The target is a DUF4148 domain-containing protein from Variovorax: MKHRLTVLFASLLMLAAPAFAQQPNFTLDQLKAFVALTPDAFRQQVKAQGFSYADKTVTDEVSMIEYEKMVDDQNIRLMKSTYVESRASENSVELALTDKAAFDRLVKEVRAAGYTPAEKGRIPGGETYQDFKRKTDVVRFVYPRKDSIPGRPSYTAVVSR

The starting design is a 63-residue minibinder: MLSERLDGFFSVHQFLTRMKKDSPGFKKEKDKYGEEVLIPTPEKLAELKKARDEYLLKKKKSR

Predicted starting complex, target first:
């Protein structure tokens, strides 16, 4: 009789731990929040998450800063584009993943958030894209070419302001 | 419309920046954190803007 009560109590403690352990690389809301940050605040936040500086390019129109991280042999890249104030509506964040499953989860999140298909096309390198829109918000998903130049395929989500 | 916000220099940049560290046409500077910044020369910048304009024209025509 007494042994059954002990087992039940111990089992209850085991159920509390894993509930929200699944963490895709970033959520849609996190990417939108990155678009709104200053470049310095973006740097601080992504470095705090273990990203390393990869690259920065500055032109008269735009600054583009890229950070990268390796997780379980998967590359994750974040790039923020910040335009001159008169073009601030074009500000964006790009998330590039080598992990297709993580990318597909983000696509499902965007659909579940009420975004609907919009424009399709190709970017200059030949990669295809599918846009999704909701009110004034837009997300672009860019897919690698089947005949990619040497290197691992990269799946890219682009979020604008 | 909304897609135009995503057609800026960023889309062309994704393809072109894969070559930039070893490409001629970029000047290297340090930012306030000591991190390397690439700045295109006027000639390289004109080349990048031309590539952007050609892409946007093709995209408009293929609709």
């Amino acid at each position: 009789m007494k042994h059954r009560l002990t087992v039940l109590f111990a089992s209850l403690l085991m159920l509390a731990a894993p509930a929200f352990a699944q963490q895709p690389n970033f959520t849609l809301d996190q990417l939108k929040a990155f678009v709104a940050l200053t470049p310095d605040a973006f740097r601080q936040q992504v470095k705090a998450q273990g990203f390393s500086y990869a690259d920065k390019t500055v032109t008269d129109e735009v600054s583009m800063i890229e950070y990268e991280k390796m997780v379980d042999d998967q590359n994750i890249r974040l790039m923020k584009s910040t335009y001159v104030e008169s073009r601030a509506s074009e500000n964006s964040v790009e998330l590039a993943l080598t992990d297709k499953a993580a990318f597909d989860r983000l696509v499902k999140e965007v659909r579940a958030a009420g975004y609907t298909p919009a424009e399709k096309g190709r970017i200059p390198g030949g990669e295809t894209y599918q846009d999704f829109k909701r009110k004034t918000d837009v997300v672009r998903f860019v897919y690698p070419r089947k005949d990619s130049i040497p290197g691992r395929p990269s799946y890219t989500a682009v979020v604008s302001r | 419309m909304l897609s135009e916000r995503l057609d800026g220099f960023f889309s062309v940049h994704q393809f072109l920046t894969r070559m930039k560290k070893d490409s001629p046409g970029f000047k290297k500077e340090k930012d306030k954190y000591g991190e390397e910044v690439l700045i295109p020369t006027p000639e390289k910048l004109a080349e990048l803007k031309k590539a952007r304009d050609e892409y946007l024209l093709k995209k408009k025509k293929s609709r």

The site consists mostly of target strands. Binder helix 1 lies across Met79, Tyr83, Val138 and Arg140 of the target, while binder strand 2 pairs with the target backbone at Lys56 and Val58. Helix 2 reaches target Thr59, Glu119 and Pro124. All structures and effects described here are computed predictions, plausible but not experimentally verified. Each trial modifies the current lead, initially the starting design.

In trial 1, Leu6Phe, Asp7Arg, Lys21Leu and Lys32Val leave the predicted hold on the target looser. In helix 1, Arg7 gives up a salt bridge to target Arg140, and Phe6 loses a backbone hydrogen bond to the same residue. The loop substitutions remove links to target Ala54 and Asp40, and the pose shifts. The loss of several polar partners probably contributes.

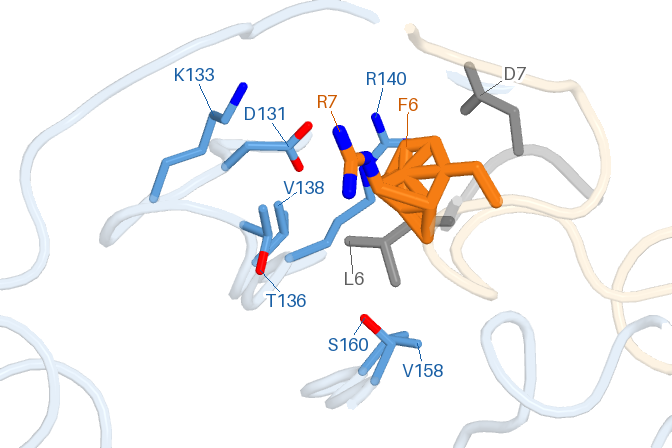
Leu6Phe and Asp7Arg near target Val138 and Arg140, with old side chains gray, new ones orange and target residues blue. The close-ups each come from a single predicted structure, whose polar contacts are dashed; the text follows the consensus of the predictions, so the two can differ.

With Arg5Leu, Phe15His, Asp31Trp and Ile39Tyr in trial 2, the binder is predicted to grip worse. Trp31 and Tyr39, on the strands, settle against target Lys56 and Val58. In helix 1, however, Leu5 cannot reproduce arginine's hydrogen bonds to the target backbone at Thr136 and Arg161, and neighbouring N-terminal contacts disappear. These losses may outweigh the added packing.

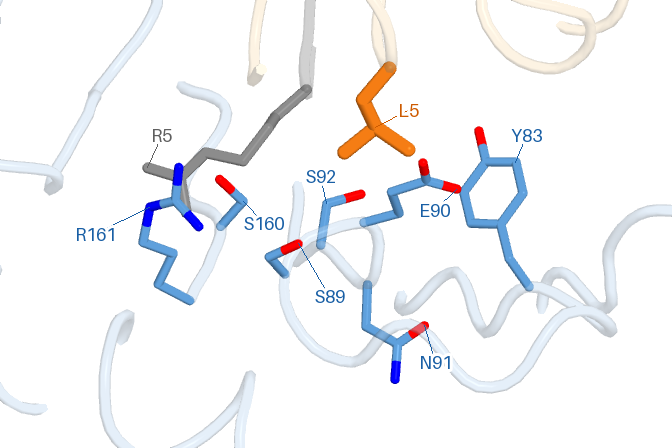
Arg5Leu near target Ser89, Glu90 and Arg161.

Trial 3, comprising Phe9Arg, His13Glu and Arg18Lys, is neutral for predicted binding. In a shifted pose, Glu13 and Lys18 of helix 1 form salt bridges with target Arg87 and Glu94. Arg9 bonds to the backbone of target Thr136 as binder Arg5 releases it, suggesting an exchange of contacts with little net gain.

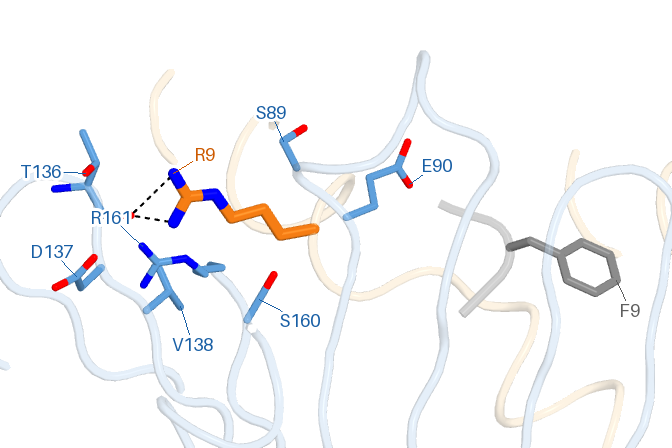
Phe9Arg near target Thr136 and Ser160, with the old binder laid onto the new pose.

Introduced in trial 4, Phe9Arg, His13Gln, Gln14Asp and Leu38Phe do not appreciably alter predicted binding. Arg9 and Gln13 hydrogen-bond to target Ser92 and Glu94, but Asp14 approaches the similarly charged target Glu127, a possible offset. Phe38 preserves the strand pairing, which uses backbone atoms.

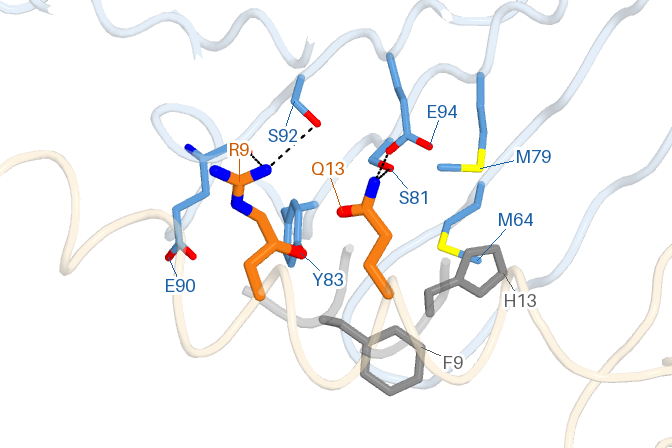
Phe9Arg and His13Gln near target Met64, Ser92 and Glu94.

In trial 5, Arg5Gln, His13Trp and Glu36Gln leave the modelled hold about as it was. Gln5 only grazes the target, Trp13 moves its packing from target Met79 to Met64, and Gln36 in strand 2 retains the backbone bond to target Tyr53. The hydrogen bonds of binder Arg5 appear dispensable in this combination.

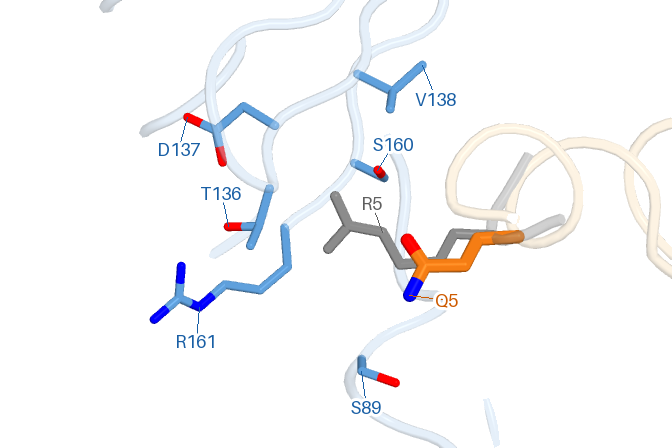
Arg5Gln near target Ser89, Thr136 and Ser160.

With Leu6Asp, Phe9Val and Pro40Leu in trial 6, the predicted grip is far worse. Asp6 loses leucine's packing against target Val138, Arg140 and Ser160, the pose shifts, and N-terminal contacts fall away. A short, charged side chain may suit this partly nonpolar patch poorly. Val9 meets target Tyr83 and Leu40 adds a backbone bond to target Val58, apparently without compensating.

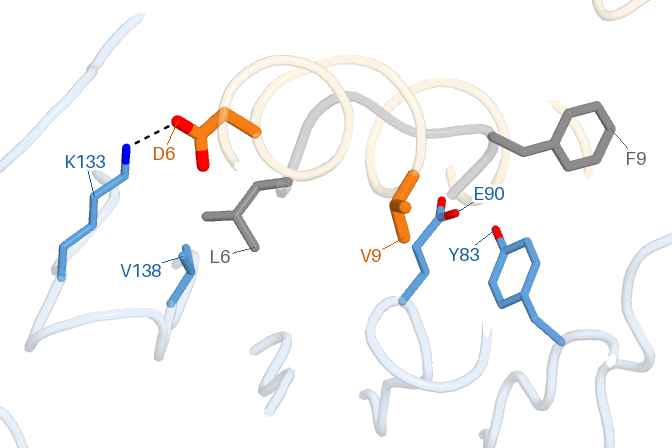
Leu6Asp and Phe9Val near target Tyr83 and Val138, with the old binder laid onto the new pose.

Trial 7, comprising Glu35Tyr, Val37Leu and Tyr55Met, is a large downgrade to predicted binding. In the lead, Glu35 of strand 2 pairs with target Arg43, Val37 rests against target Lys56 and Val58, and Tyr55 of helix 2 engages target Arg122 through Pro124. The variant cannot be placed reliably, so its contacts offer no explanation.

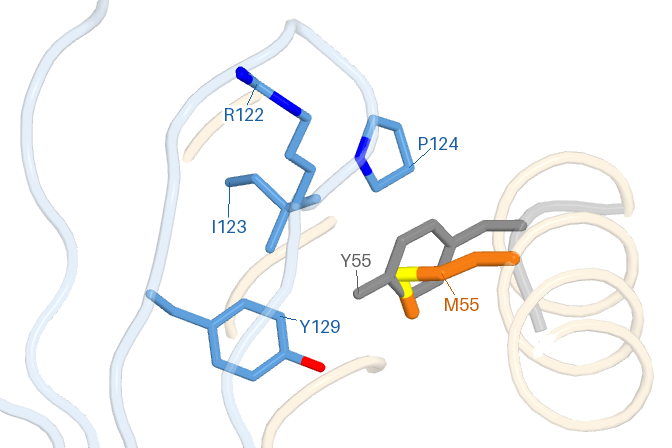
Tyr55Met with target Arg122, Ile123 and Pro124.

Swapped into the lead in trial 8, Arg5Tyr, Lys20Glu, Phe26Tyr and Leu45Val impair predicted binding. Tyr5 lies against target Glu90 but lacks arginine's bonds to the target backbone, and the shorter Val45 in helix 2 no longer packs against target Thr59. Contacts at binder positions 20 and 26 stay negligible, making the other two likelier causes.

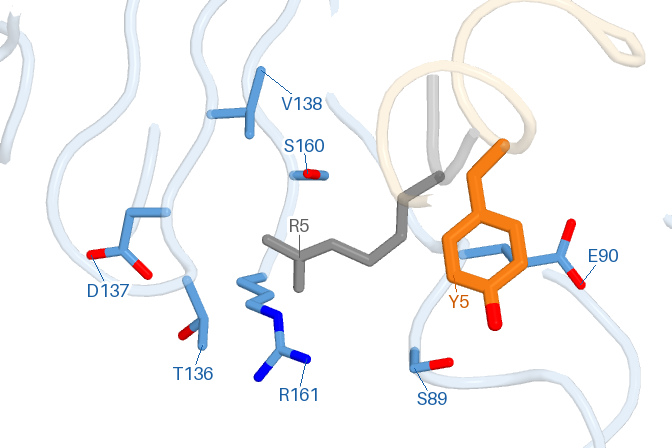
Arg5Tyr near target Glu90, Thr136 and Arg161.

In trial 9, Leu6Gln, Ser11Ala and His13Glu leave the predicted hold tighter. Glu13 replaces histidine's contact with target Met79 by packing against Met64 and hydrogen-bonding to Ser81 and Tyr83, whose hydroxyls suit a carboxylate. Gln6 surrenders leucine's packing, and helix-friendly Ala11 brushes target Pro124. The pose shifts, and binder Arg5 pairs with target Glu90. Because Glu13 finds other partners in trial 3, any benefit probably depends on its surroundings. This variant becomes the current lead.

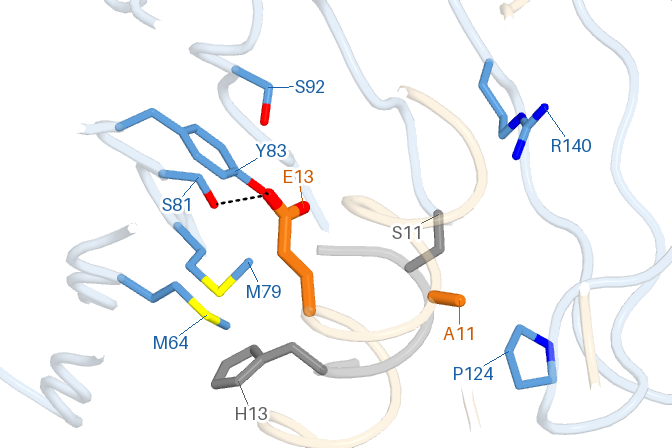
His13Glu and Ser11Ala near target Met64, Ser81, Tyr83 and Pro124.

With Arg18His, Glu35Asp, Val37Trp and Leu45Ser in trial 10, the binder is expected to grip far worse. Asp35 keeps its charge but loses the salt bridge to target Arg43, perhaps because it is one carbon shorter. His18 drops a bridge to target Glu127, and Ser45 leaves target Thr59. Trp37 retains valine's partners.

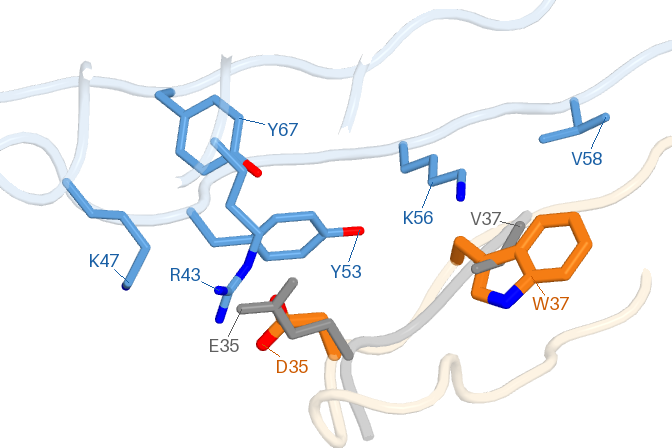
Val37Trp and Glu35Asp near target Arg43, Tyr53, Lys56 and Val58.

Trial 11, comprising Arg5Lys, Ala11Arg, Glu13Lys and Val37Ile, is a predicted downgrade. Lys13 gains a salt bridge to target Glu94 but forfeits the bonds to Ser81 and Tyr83. Lys5 loses the bridge to target Glu90, and Ile37 loses contact with target Lys56. Added packing between Arg11 and target Pro124 seems insufficient to offset these losses.

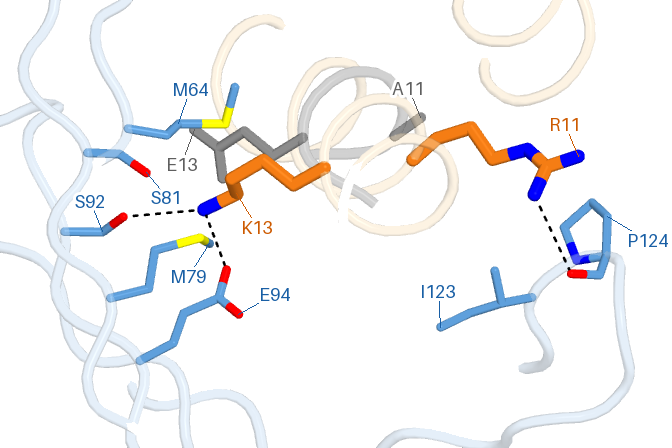
Glu13Lys and Ala11Arg near target Ser81, Glu94 and Pro124.

Introduced in trial 12, Leu2Ile, Phe9Arg, Arg18Lys and Leu38His boost predicted binding. Arg9 retains packing against target Tyr83 and Glu90 while adding a salt bridge to Glu90 and a hydrogen bond to its backbone. His38 supplements the strand pairing with a bond to target Asp55. Ile2, in the N-terminal loop, meets target Asp131 and Val138, and Lys18 preserves the bridge to target Glu127. The new polar contacts plausibly help, and Arg9 lacks this bridge in neutral trials 3 and 4. All four substitutions pass into the current lead.

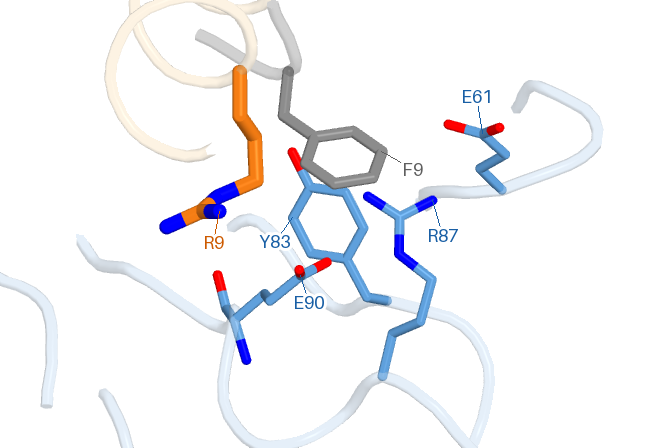
Phe9Arg near target Tyr83, Arg87 and Glu90.

In trial 13, Glu13Ile, Glu35Arg and Leu45Pro leave the modelled hold far looser. Ile13 still packs but cannot make glutamate's hydrogen bonds to target Tyr83 and Ser92. Arg35 replaces a salt bridge with likely repulsion from target Arg43 and Lys56. Pro45 loses contact with target Thr59 and may also distort helix 2.

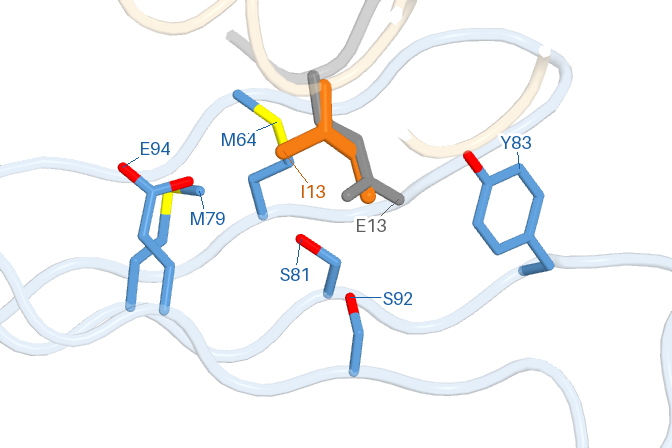
Glu13Ile near target Met64, Tyr83 and Ser92.

With Ala11Pro, Thr17Phe and Val37Tyr in trial 14, the predicted grip is worse. Phe17 gains packing against target Met64 and Tyr37 keeps valine's partners, but the pose shifts, moving position 11 from target Pro124 to Arg140 and Val158. Binder Asp7 loses its bridge to target Arg140. Proline, lacking a backbone hydrogen-bond donor, may disturb helix 1.

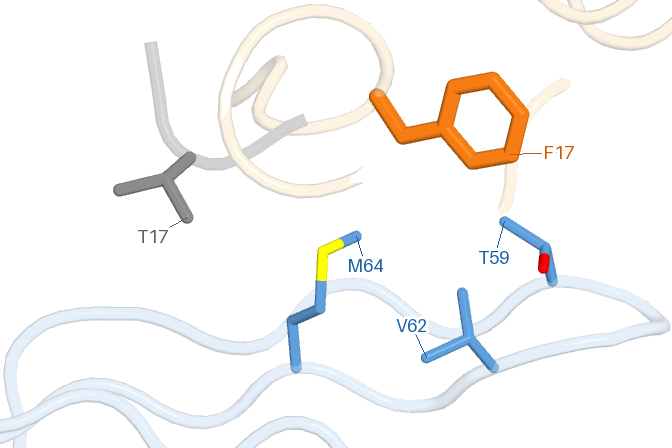
Thr17Phe near target Val62 and Met64, with the old binder laid onto the new pose.

Trial 15, comprising Arg9Phe, Ala11Gly and Asp31Tyr, is a downgrade to computed binding. In an altered pose, Phe9 leaves target Tyr83 and Glu90 for the patch around Val138. Gly11 loses target Pro124 and may make the helix more flexible. Tyr31 in strand 1 trades a salt bridge with target Lys56 for packing.

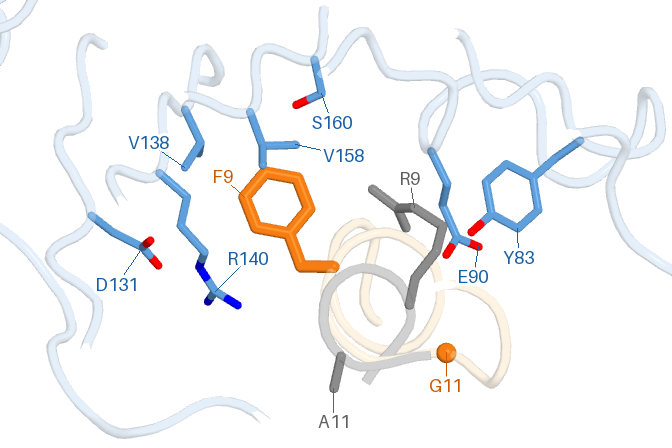
Arg9Phe and Ala11Gly with target Tyr83, Glu90, Val138 and Arg140.

Swapped into the lead in trial 16, Arg5Asn, Ile39Tyr and Lys59Asn scarcely alter predicted binding. The asparagines, one in each helix, give up salt bridges to target Glu90 and Glu119. Closer packing of Tyr39 against target Val58, and removal of a positive charge beside target Arg140, may compensate.

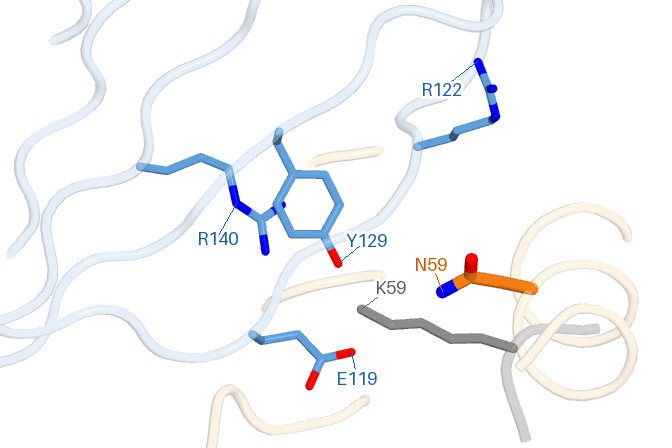
Lys59Asn near target Glu119, Tyr129 and Arg140.

In trial 17, Arg9His, Gln14His, Lys32Asn and Pro40Met leave the predicted hold essentially unchanged. His9 still contacts target Tyr83 and Glu90, His14 adds packing against target Glu127, and Met40 extends the backbone pairing at target Val58. These gains may balance lost salt bridges, including those from binder Lys32 and Glu35 to target Asp40 and Arg43.

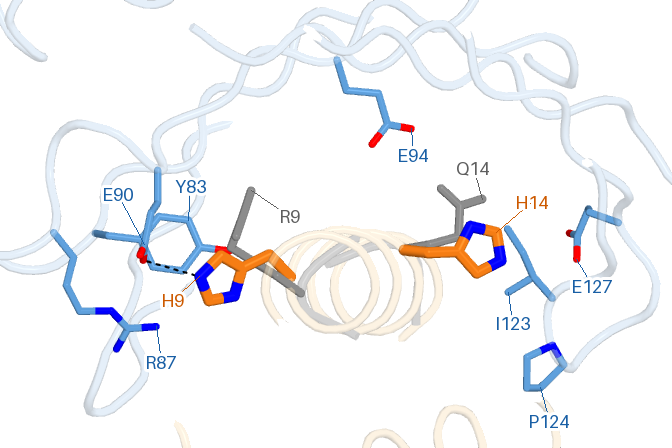
Arg9His and Gln14His near target Tyr83, Glu90, Ile123 and Glu127.

With Arg5Gln, Gln14Ser, Pro40Asp and Lys49Tyr in trial 18, the binder is predicted to grip far worse. Gln5 loses the bridge to target Glu90, and Ser14 moves from target Ile123 to Pro124. Asp40 gains a backbone bond to target Val58, although binder Val37 loses its packing there. Tyr49 in helix 2 adds bonds to target Asp60 and Glu61. These mixed changes do not explain the size of the decline.

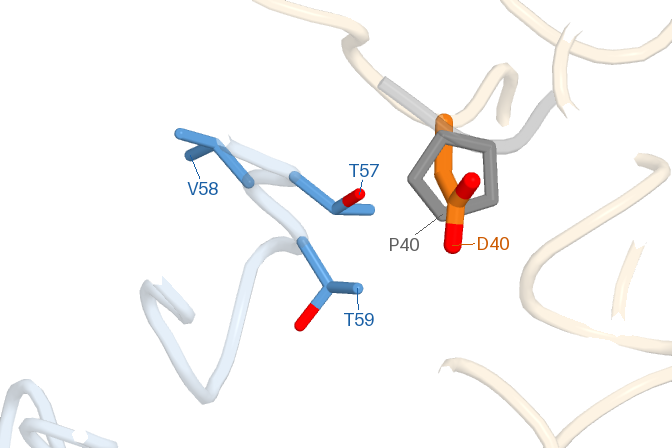
Pro40Asp near target Thr57, Val58 and Thr59.

Trial 19, comprising Asp7Arg, Arg9Asp and His38Ser, is a predicted downgrade. The two charge reversals in helix 1 remove salt bridges to target Arg140 and Glu90. Ser38 keeps the strand pairing but loses the bond to target Asp55. Poorer charge matching is a likely contributor.

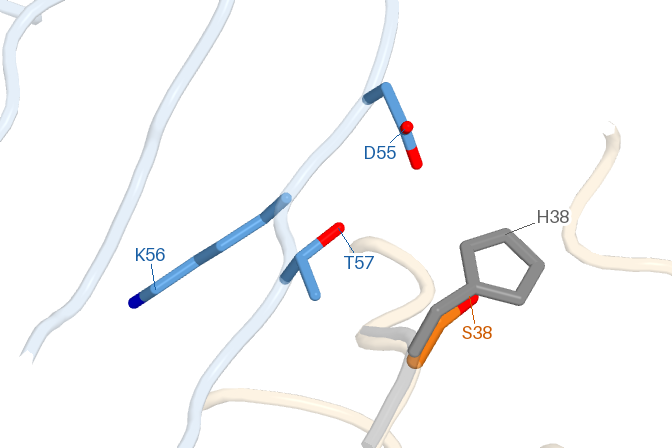
His38Ser near target Asp55 and Lys56.

The best design is that of trial 12, which carries Leu2Ile, Leu6Gln, Phe9Arg, Ser11Ala, His13Glu, Arg18Lys and Leu38His and is predicted to bind far better than the start, with a confidently modelled interface: MISERQDGRFAVEQFLTKMKKDSPGFKKEKDKYGEEVHIPTPEKLAELKKARDEYLLKKKKSR

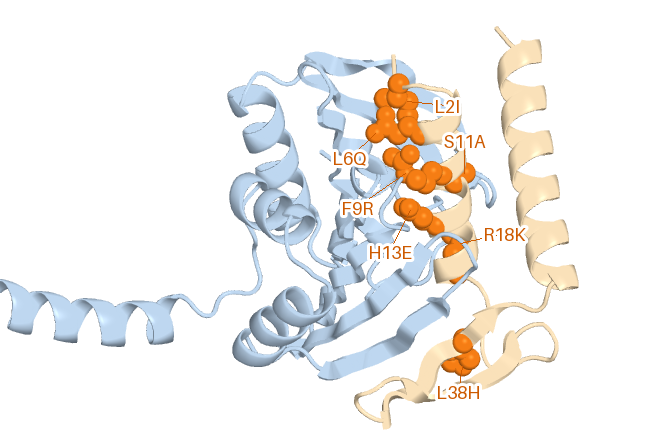
The final complex, with the target pale blue, the binder pale orange and side chains that differ from the start as orange spheres.

Since every trial combines substitutions, preferences at single positions remain inferences. Along binder helix 1, the predictions favor polar side chains matched to their partners: Asp7 opposite target Arg140, a hydrogen-bond donor such as Arg9 or His9 at target Glu90, Glu13 at the hydroxyls of target Tyr83 and Ser92, and a positive residue at 18 facing target Glu127. Binder Ile2 and Gln6 cover target Val138, Phe10 covers target Val158, and a small Ala11 fits against target Pro124.

On strand 2, the predictions favor intact backbone pairing with target Lys56 and Val58, supported by Glu35 near target Arg43, a compact Val37 and a His38 that reaches target Asp55. Helix 2 contributes Leu45 against target Thr59 and Tyr55 against target Ile123 and Pro124.

Every trial replacing binder Glu35 fares far worse, although trial 17 suggests that its salt bridge alone is not the reason. The predictions also disfavor combinations that enlarge Val37, replace Leu45, reverse the charge at 7, put an aromatic residue at 31, or place proline, glycine or arginine at 11. Added packing repeatedly fails to improve modelled binding when matched polar contacts are lost with it.